Engineer: The target is the glutathione import ATP-binding protein GsiA from Alphaproteobacteria: MPVGKQIAEVARTHLELTWPEAFAKAKTLLQRVRLPDPDSALRAYPHQLSGGQKQRVAIAAAIAAGPRLLIADEATSALDTIVQAEIVALIRGLVAEDGMTLIFISHDIALAASLADRIAVLRHGELVELGETRRLIEAPRQAYTRALLEAHLGLDAKPLLDRQGASA

The starting minibinder is: GPQTIIAYNLLKEKNFDVSYLPLGGDPRKSKKRAYKKLKKAFDQFPKEDQVVIKAMIDYLEKQLSQ

The predicted pose of the binder on its target:
């Protein structure tokens, strides 16, 4: 199925649009997720897209109904780190533009720290620690949180805090 | 690894229409995982956060039951 139709079906079903209206919205959404040449992108099949382009299409479909809360569940884990950073920045921008609440679920504490003001750390689905992002990064209260930060941040702890402050 | 990190920002919204953005794999599996984690963590959230978390849990539960 072409990606334009995938997005249009979501918009049509949830917003009770005609097909022409749904495809017009799909084109606008593909522009918002910064796919080049939106008319060509509407007709593209998923196998013609890179992993990052497929994820941009998935984001467009996820916001097509105009949601007020977006749950992004491991939305970047299949992507390389440069592309992950691009997708995180895209989600952050869309959430800000549309005034959405974001819940971003990841195994990567660095990506999570760059996205939101609060973080919850879970181990095997069990909540270990919850707090404001800066406090949790700078002063973790639980040994498990500290171990995660030391393992991950031993290479780049300062940039995590700087990314939160710099990318507003 | 066994860790899951939830980063969130809560807006003062009175009406939450929720969308689920899956990992590029199985959307139903990713949705079910998010639902289970949020439901398990519900009572650990501050009360001000619980309204949004409850709404999201209930939304996911309804979707997964269909």
């Amino acid at each position: 199925m072409p990606v334009g139709k995938q997005i249009a079906e979501v918009a049509r079903t949830h917003l009770e649009l005609t097909w022409p209206e749904a495809f017009a919205k799909a084109k606008t959404l593909l522009q918002r997720v910064r796919l080049p040449d939106p008319d060509s992108a509407l007709r593209a099949y998923p196998h013609q897209l890179s992993g990052g382009q497929k994820q941009r299409v998935a984001i467009a479909a996820a916001i097509a109904a105009g949601p007020r809360l977006l749950i992004a569940d491991e939305a970047t884990s299949a992507l390389d780190t440069i592309v992950q950073a691009e997708i995180v920045a895209l989600i952050r921008g869309l959430v800000a533009e549309d005034g959405m609440t974001l819940i971003f679920i990841s195994h990567d504490i660095a990506l999570a720290a760059s996205l939101a003001d609060r973080i919850a750390v879970l181990r095997h689905g069990e909540l270990v620690e919850l707090g404001e992002t800066r406090r949790l990064i700078e002063a973790p209260r639980q040994a498990y949180t500290r171990a995660l930060l030391e393992a991950h941040l031993g290479l780049d702890a300062k940039p995590l805090l700087d990314r939160q402050g710099a990318s507003a | 690894g066994p860790q899951t990190i939830i980063a969130y920002n809560l807006l003062k919204e009175k009406n939450f229409d929720v969308s689920y953005l899956p990992l590029g794999g199985d959307p139903r599996k990713s949705k079910k995982r998010a639902y289970k984690k949020l439901k398990k963590a519900f009572d650990q959230f501050p009360k001000e956060d619980q309204v949004v978390i409850k709404a999201m849990i209930d939304y996911l539960e309804k979707q997964l039951s269909q």

Analyst: All structures and outcomes here come from computed predictions, not from measurements.

Engineer: The first mutant is Ile6→Lys. In the binder's first strand, Ile6 pairs its backbone with target Ala120 and rests against target Leu122. Which way does binding move?

Analyst: Downward, in the prediction, so the starting design remains our reference. The mutant has no reliable pose from which to read contacts. A charged side chain probably suits this nonpolar stretch poorly.

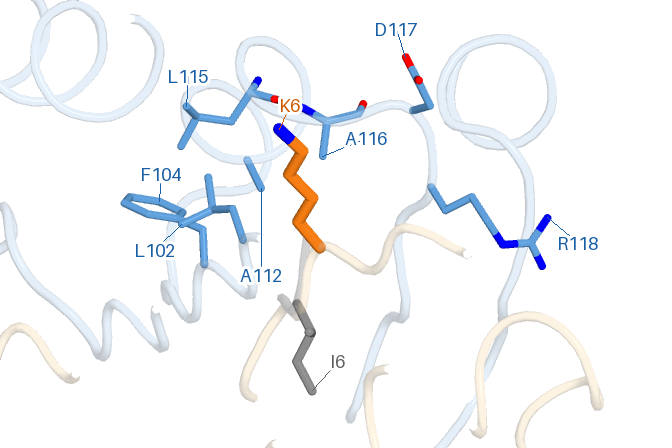
Ile6→Lys, overlaid on the reference pose, with the old side chain gray, the new one orange, and target residues including Leu102, Phe104 and Arg118 blue. Here and below, any dashes link polar atoms that lie close in one sampled model; only those that persist from model to model count as bonds in the text.

Engineer: Binder loop residue Asp17 touches target Pro67 and makes backbone hydrogen bonds with target Arg68 and Leu69. What does Asp17→Lys do to affinity?

Analyst: It raises predicted affinity greatly, and this mutant becomes the reference. Lysine keeps those contacts, lies against target Ala65 and hydrogen-bonds to its backbone. Its length and donor group plausibly let it reach a carbonyl that aspartate cannot use, though contacts also shift elsewhere.

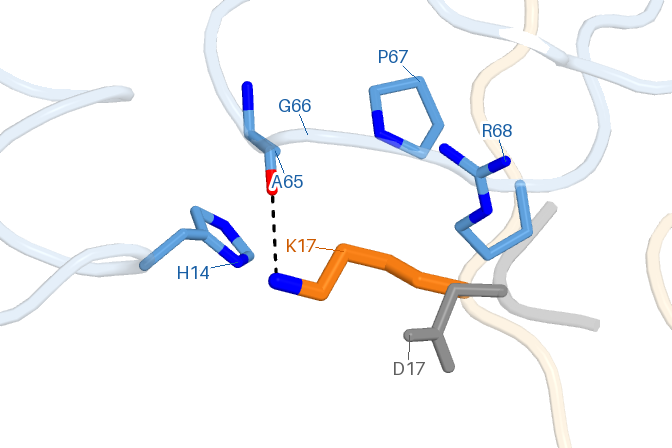
Asp17→Lys beside target Ala65, Pro67 and Arg68.

Engineer: Ala55, in the binder's second helix, only grazes target Leu69. Is Ala55→Lys an improvement over the reference?

Analyst: No, it's a predicted step backward. Lysine makes the same marginal contact, and binder Gln44 gains a hydrogen bond to target Glu126. These contacts don't explain the decline.

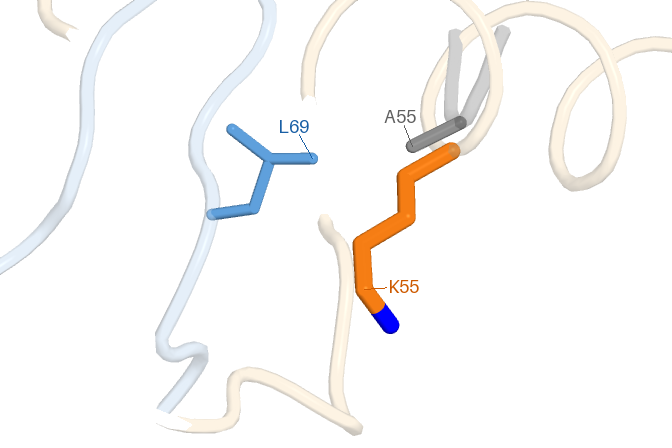
Ala55→Lys with target Leu69.

Engineer: Ser19, in the binder's second strand, pairs with target Leu69 and Ile71, touches target Ala62 and Pro67, and hydrogen-bonds to that alanine's backbone. Will Ser19→Lys let the binder engage more strongly?

Analyst: No, less strongly, as modelled. Lysine reaches target Ala65 but gives up the bond to Ala62. Binder Leu23 gains contacts, while binder Leu21 loses target Ala62 and Ala72, suggesting that the long, charged chain disturbs neighbouring packing.

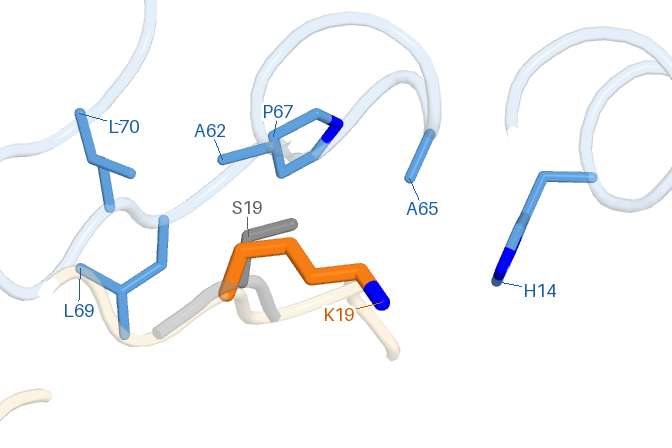
Ser19→Lys among target Ala62, Ala65 and Pro67.

Engineer: Thr4, in the binder's first strand, pairs its backbone with target Leu122. Should Thr4→Val go into the affinity-maturation round?

Analyst: No, it's predicted to undermine binding severely. The backbone bond survives, so the contacts offer no explanation. Valine has nearly the same shape, with a methyl replacing the hydroxyl, which suggests that the hydroxyl matters.

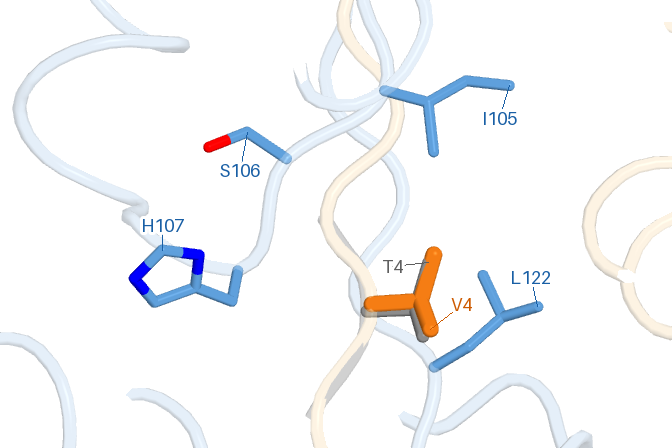
Thr4→Val near target Ser106, His107 and Leu122.

Engineer: Thr4→Ser changes that same partner of target Leu122, keeping the hydroxyl and dropping the methyl. In which direction does binding go?

Analyst: Predicted binding goes down, again with the backbone bond intact. Taken together, the two mutants suggest that this position uses both threonine's hydroxyl and its branched, strand-favoring shape. Threonine stays.

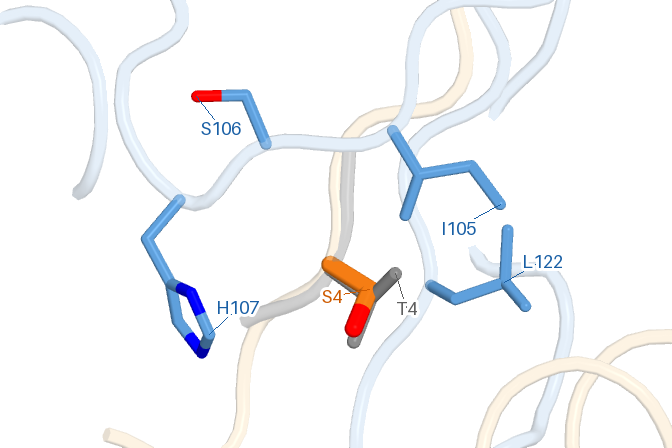
Thr4→Ser near target Ser106, His107 and Leu122.

Engineer: Asn9 ends the binder's first strand, pairing with target Leu102, touching target Ala116 and Asp117, and hydrogen-bonding to the latter's backbone. How does Asn9→Arg affect affinity?

Analyst: It lowers the computed affinity. Arginine retains the strand pairing but trades the other contacts for a bond to the backbone of target Leu115. It also comes close to target Arg92, so repulsion between positive charges may contribute.

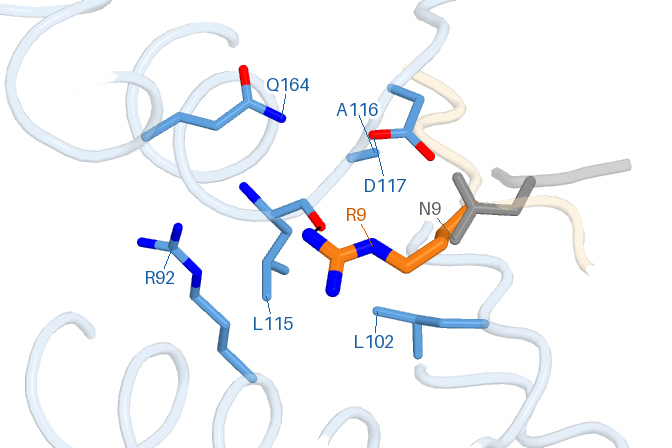
Asn9→Arg with target Arg92, Leu102, Leu115 and Asp117.

Engineer: Binder loop residue Leu23 shares a backbone hydrogen bond with target Asp73 and leans on target Glu74. Does Leu23→His improve on the reference?

Analyst: No, it's predicted to be on par, and leucine stays. Histidine preserves both contacts. The backbone bond needs no particular side chain, which may explain the tolerance.

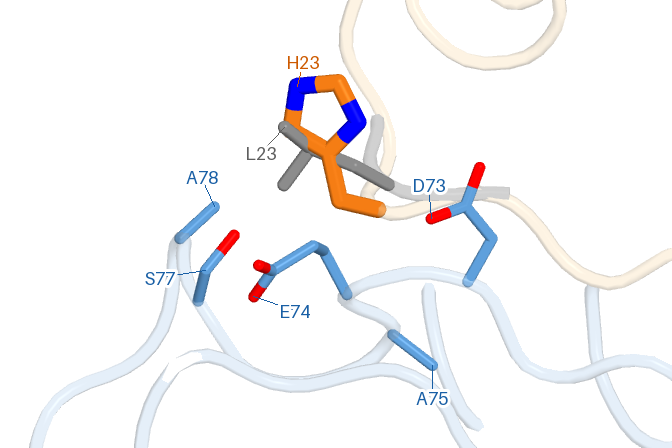
Leu23→His beside target Asp73 and Glu74.

Engineer: Val18, in the binder's second strand, sits against target Leu69 and Ile71. Will Val18→Tyr give a stronger hold?

Analyst: No, a weaker one is expected. Tyrosine still touches target Leu69 but loses Ile71. Compact valine probably fits against both nonpolar side chains in a way that the large ring cannot.

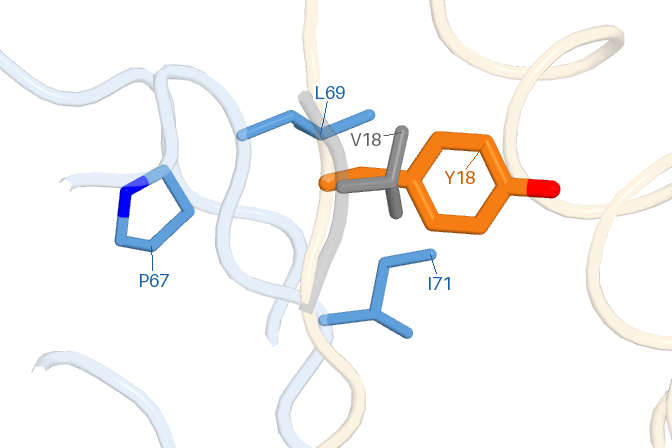
Val18→Tyr with target Pro67, Leu69 and Ile71.

Engineer: On the same binder strand, Leu21 nestles among target Ala58, Ile59, Ala62, Ala72 and Ala75, and pairs with target Ile71 and Asp73. Does Leu21→Lys belong in affinity maturation?

Analyst: No, modelled binding suffers badly. Of those side-chain partners, lysine keeps only target Ala58 and Ala62, and binder positions 21 and 23 both lose their backbone bonds to target Asp73. A charge in this hydrophobic pocket likely loosens the end of the strand.

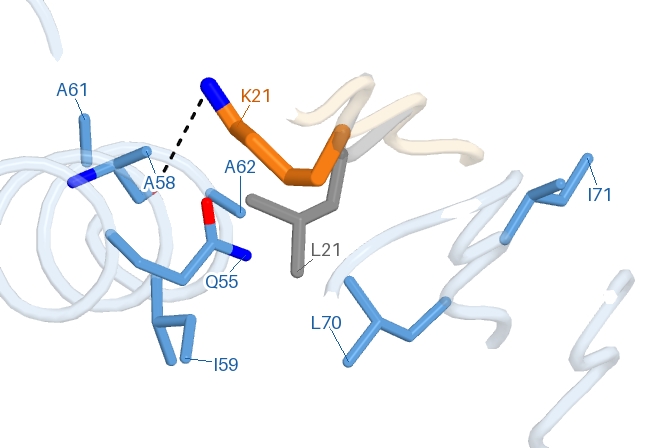
Leu21→Lys among target Ala58, Ile59, Ala62 and Ile71.

Engineer: Gln3, in the binder's first strand, contacts target His107, Tyr144 and Leu148 and hydrogen-bonds to the histidine's backbone. Which way does Gln3→Pro take binding?

Analyst: Sharply downward, by the prediction. Proline touches the same residues but loses the hydrogen bond, and binder Pro2 loses its backbone bond and packing with target His124. Proline has no hydrogen-bond donor, and its ring may distort the start of the strand.

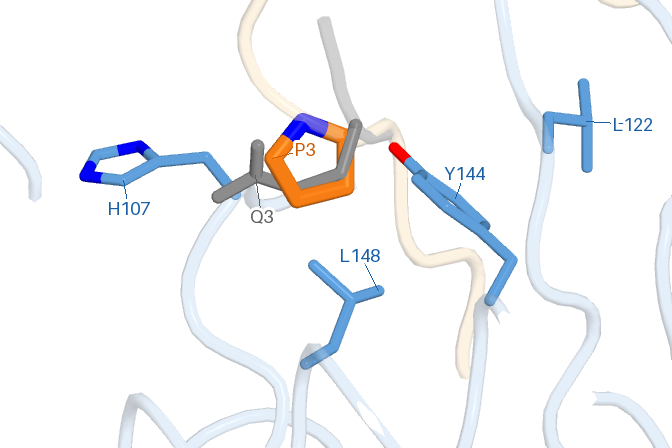
Gln3→Pro beside target His107, Tyr144 and Leu148.

Engineer: Met56, in the binder's second helix, lies across target Ile71, Ile103 and Ile105. What happens to affinity with Met56→Ala?

Analyst: Predicted affinity rises, making this the reference, with Lys17 retained. Alanine touches only target Ile71, but binder Leu38 now reaches target Ile105, binder Val52 meets target Leu69, and binder Gln44 bonds to target Glu126. Less bulk may let both helices settle against the target.

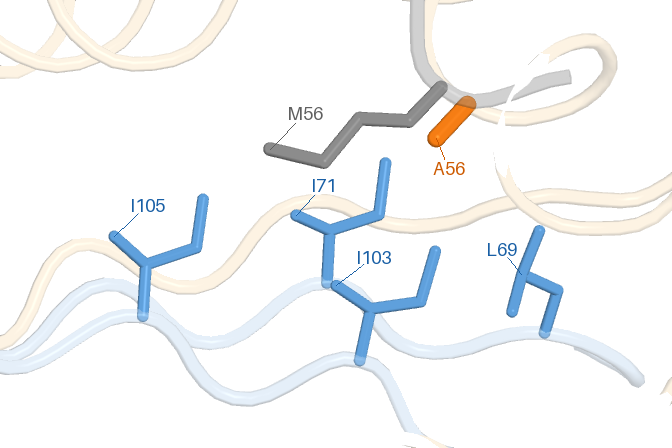
Met56→Ala facing target Leu69, Ile71, Ile103 and Ile105.

Engineer: In this reference, binder Ser19 still pairs with target Leu69 and Ile71, touches target Pro67 and bonds to the backbone of target Ala62. Is Ser19→Ile an improvement?

Analyst: No, the prediction puts it about level, so serine stays. Isoleucine loses the bond to Ala62 but adds packing against target Ala62, Ala65 and Leu70, amid gains and losses elsewhere. Nonpolar contact may repay the missing hydrogen bond, as charged lysine apparently could not in the earlier reference.

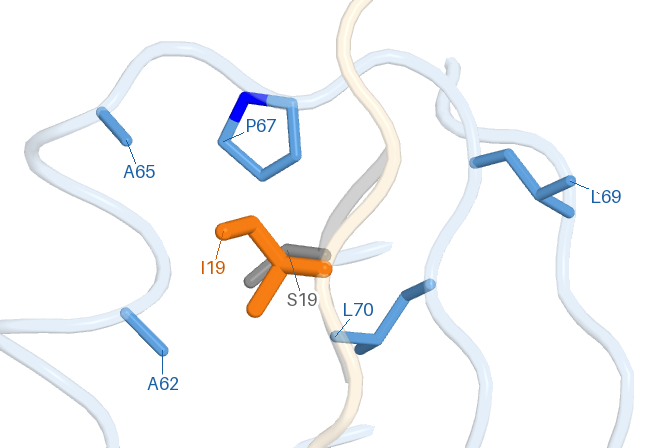
Ser19→Ile among target Ala62, Ala65, Pro67 and Leu70.

Engineer: Ala56, in the binder's second helix, now contacts just target Ile71. Will Ala56→Leu make the binder engage more strongly?

Analyst: No, far less strongly, as computed. Leucine adds target Ile103, but binder Leu38 loses target Ile105, binder Leu21 loses target Ile91, and binder Leu23 loses its backbone bond to target Asp73. As with methionine, bulk here seems to gain local contact at the expense of the wider fit.

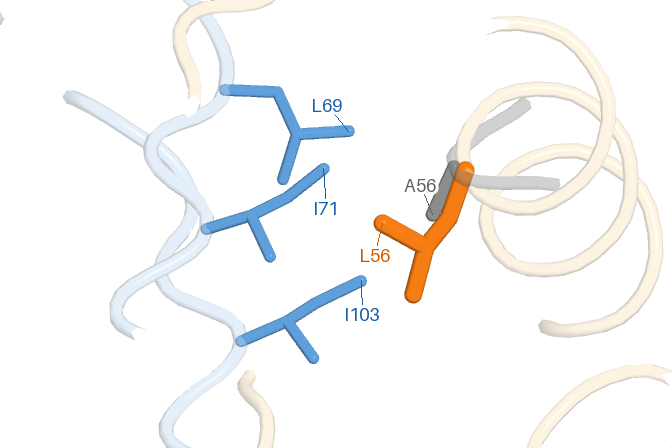
Ala56→Leu facing target Leu69, Ile71 and Ile103.

Engineer: Phe16, in the loop between the binder's strands, has no consistent target contact in this reference. Should Phe16→Pro go forward into affinity maturation?

Analyst: Yes, it's predicted to boost binding, and it joins Lys17 and Ala56 in the reference. Proline rests against target Arg68 and Leu69. Its ring restricts the backbone and may hold the loop in a shape that suits the strand pairing just ahead.

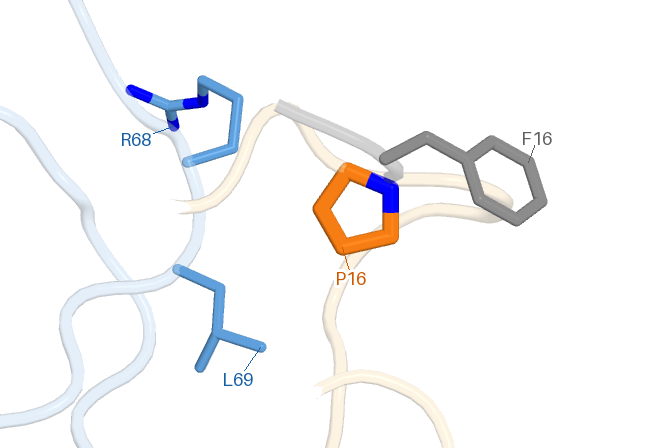
Phe16→Pro beside target Arg68 and Leu69.

Engineer: Ala7, in the binder's first strand, pairs with target Phe104 and touches target Ala112. Does binding move up or down with Ala7→Tyr?

Analyst: There's no clear predicted change, so alanine stays. Tyrosine adds packing with target Phe104, Ala113 and Ile119, plus hydrogen bonds to the backbone of target Asp108, Ala110 and Leu111. However, binder Ile5 stops packing against target Ser106 and Ala112, so the gains and losses may cancel.

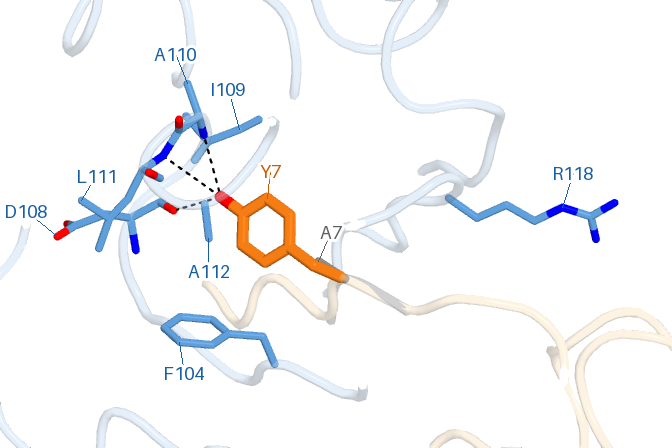
Ala7→Tyr among target Phe104, Asp108, Ala110, Leu111 and Ala112.

Engineer: Ser30, in the binder's first helix, only brushes target Asp73. What does Ser30→Arg do to affinity?

Analyst: Nothing meaningful; expected affinity holds steady and serine stays. Arginine merely skims target Asp73 and Glu74. The charges are complementary, but no salt bridge appears, which probably limits any benefit.

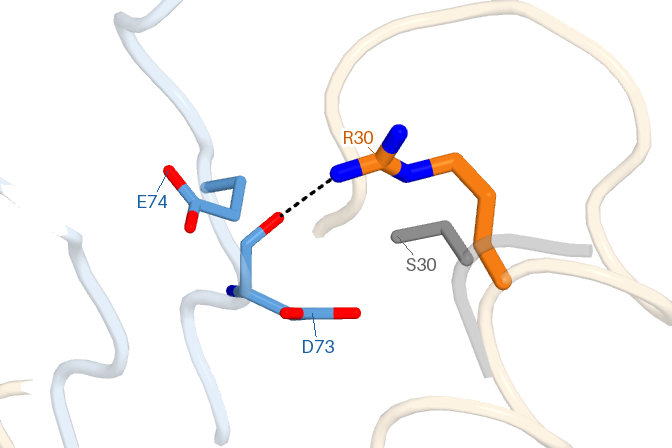
Ser30→Arg near target Asp73 and Glu74.

Engineer: Which design comes out best overall?

Analyst: The one carrying Phe16→Pro + Asp17→Lys + Met56→Ala. It's predicted to bind far better than the start, with a confidently modelled interface. Its sequence is: GPQTIIAYNLLKEKNPKVSYLPLGGDPRKSKKRAYKKLKKAFDQFPKEDQVVIKAAIDYLEKQLSQ

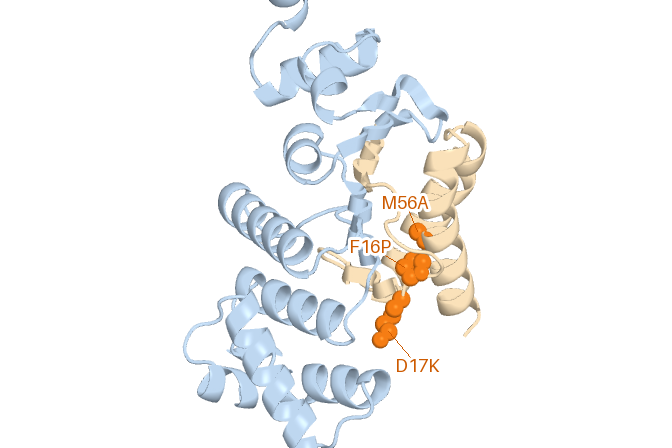
The final complex, with the target pale blue, the binder pale orange, and the side chains that differ from the start as orange spheres.

Engineer: What does this target want from a binder?

Analyst: The predictions favor two binder strands that pair with the target's backbone. Binder residues 3 to 9 run between the target strands containing Phe104 and Ala120. There, the preferences are a hydrogen-bonding glutamine at 3, threonine at 4, a nonpolar side chain at 6 and a compact, neutral asparagine at 9.

The second binder strand follows target Leu69 to Asp73. It does best with a compact hydrophobic residue at 18 and leucine in the pocket at 21, while 19 accepts serine or isoleucine. The loop leading into it favors proline at 16 and lysine at 17. In the second helix, a small residue at 56 appears to leave room for other binder side chains to reach the target's nonpolar sheet.

The predictions argue against lysine at binder positions 6, 19, 21 and 55, arginine at 9, proline at 3, valine or serine at 4, and extra bulk at 18 or 56. Positions 7, 23 and 30 tolerate the substitutions tried without a predicted gain. Added contacts at one position seem to help only when the surrounding packing and backbone pairing hold up.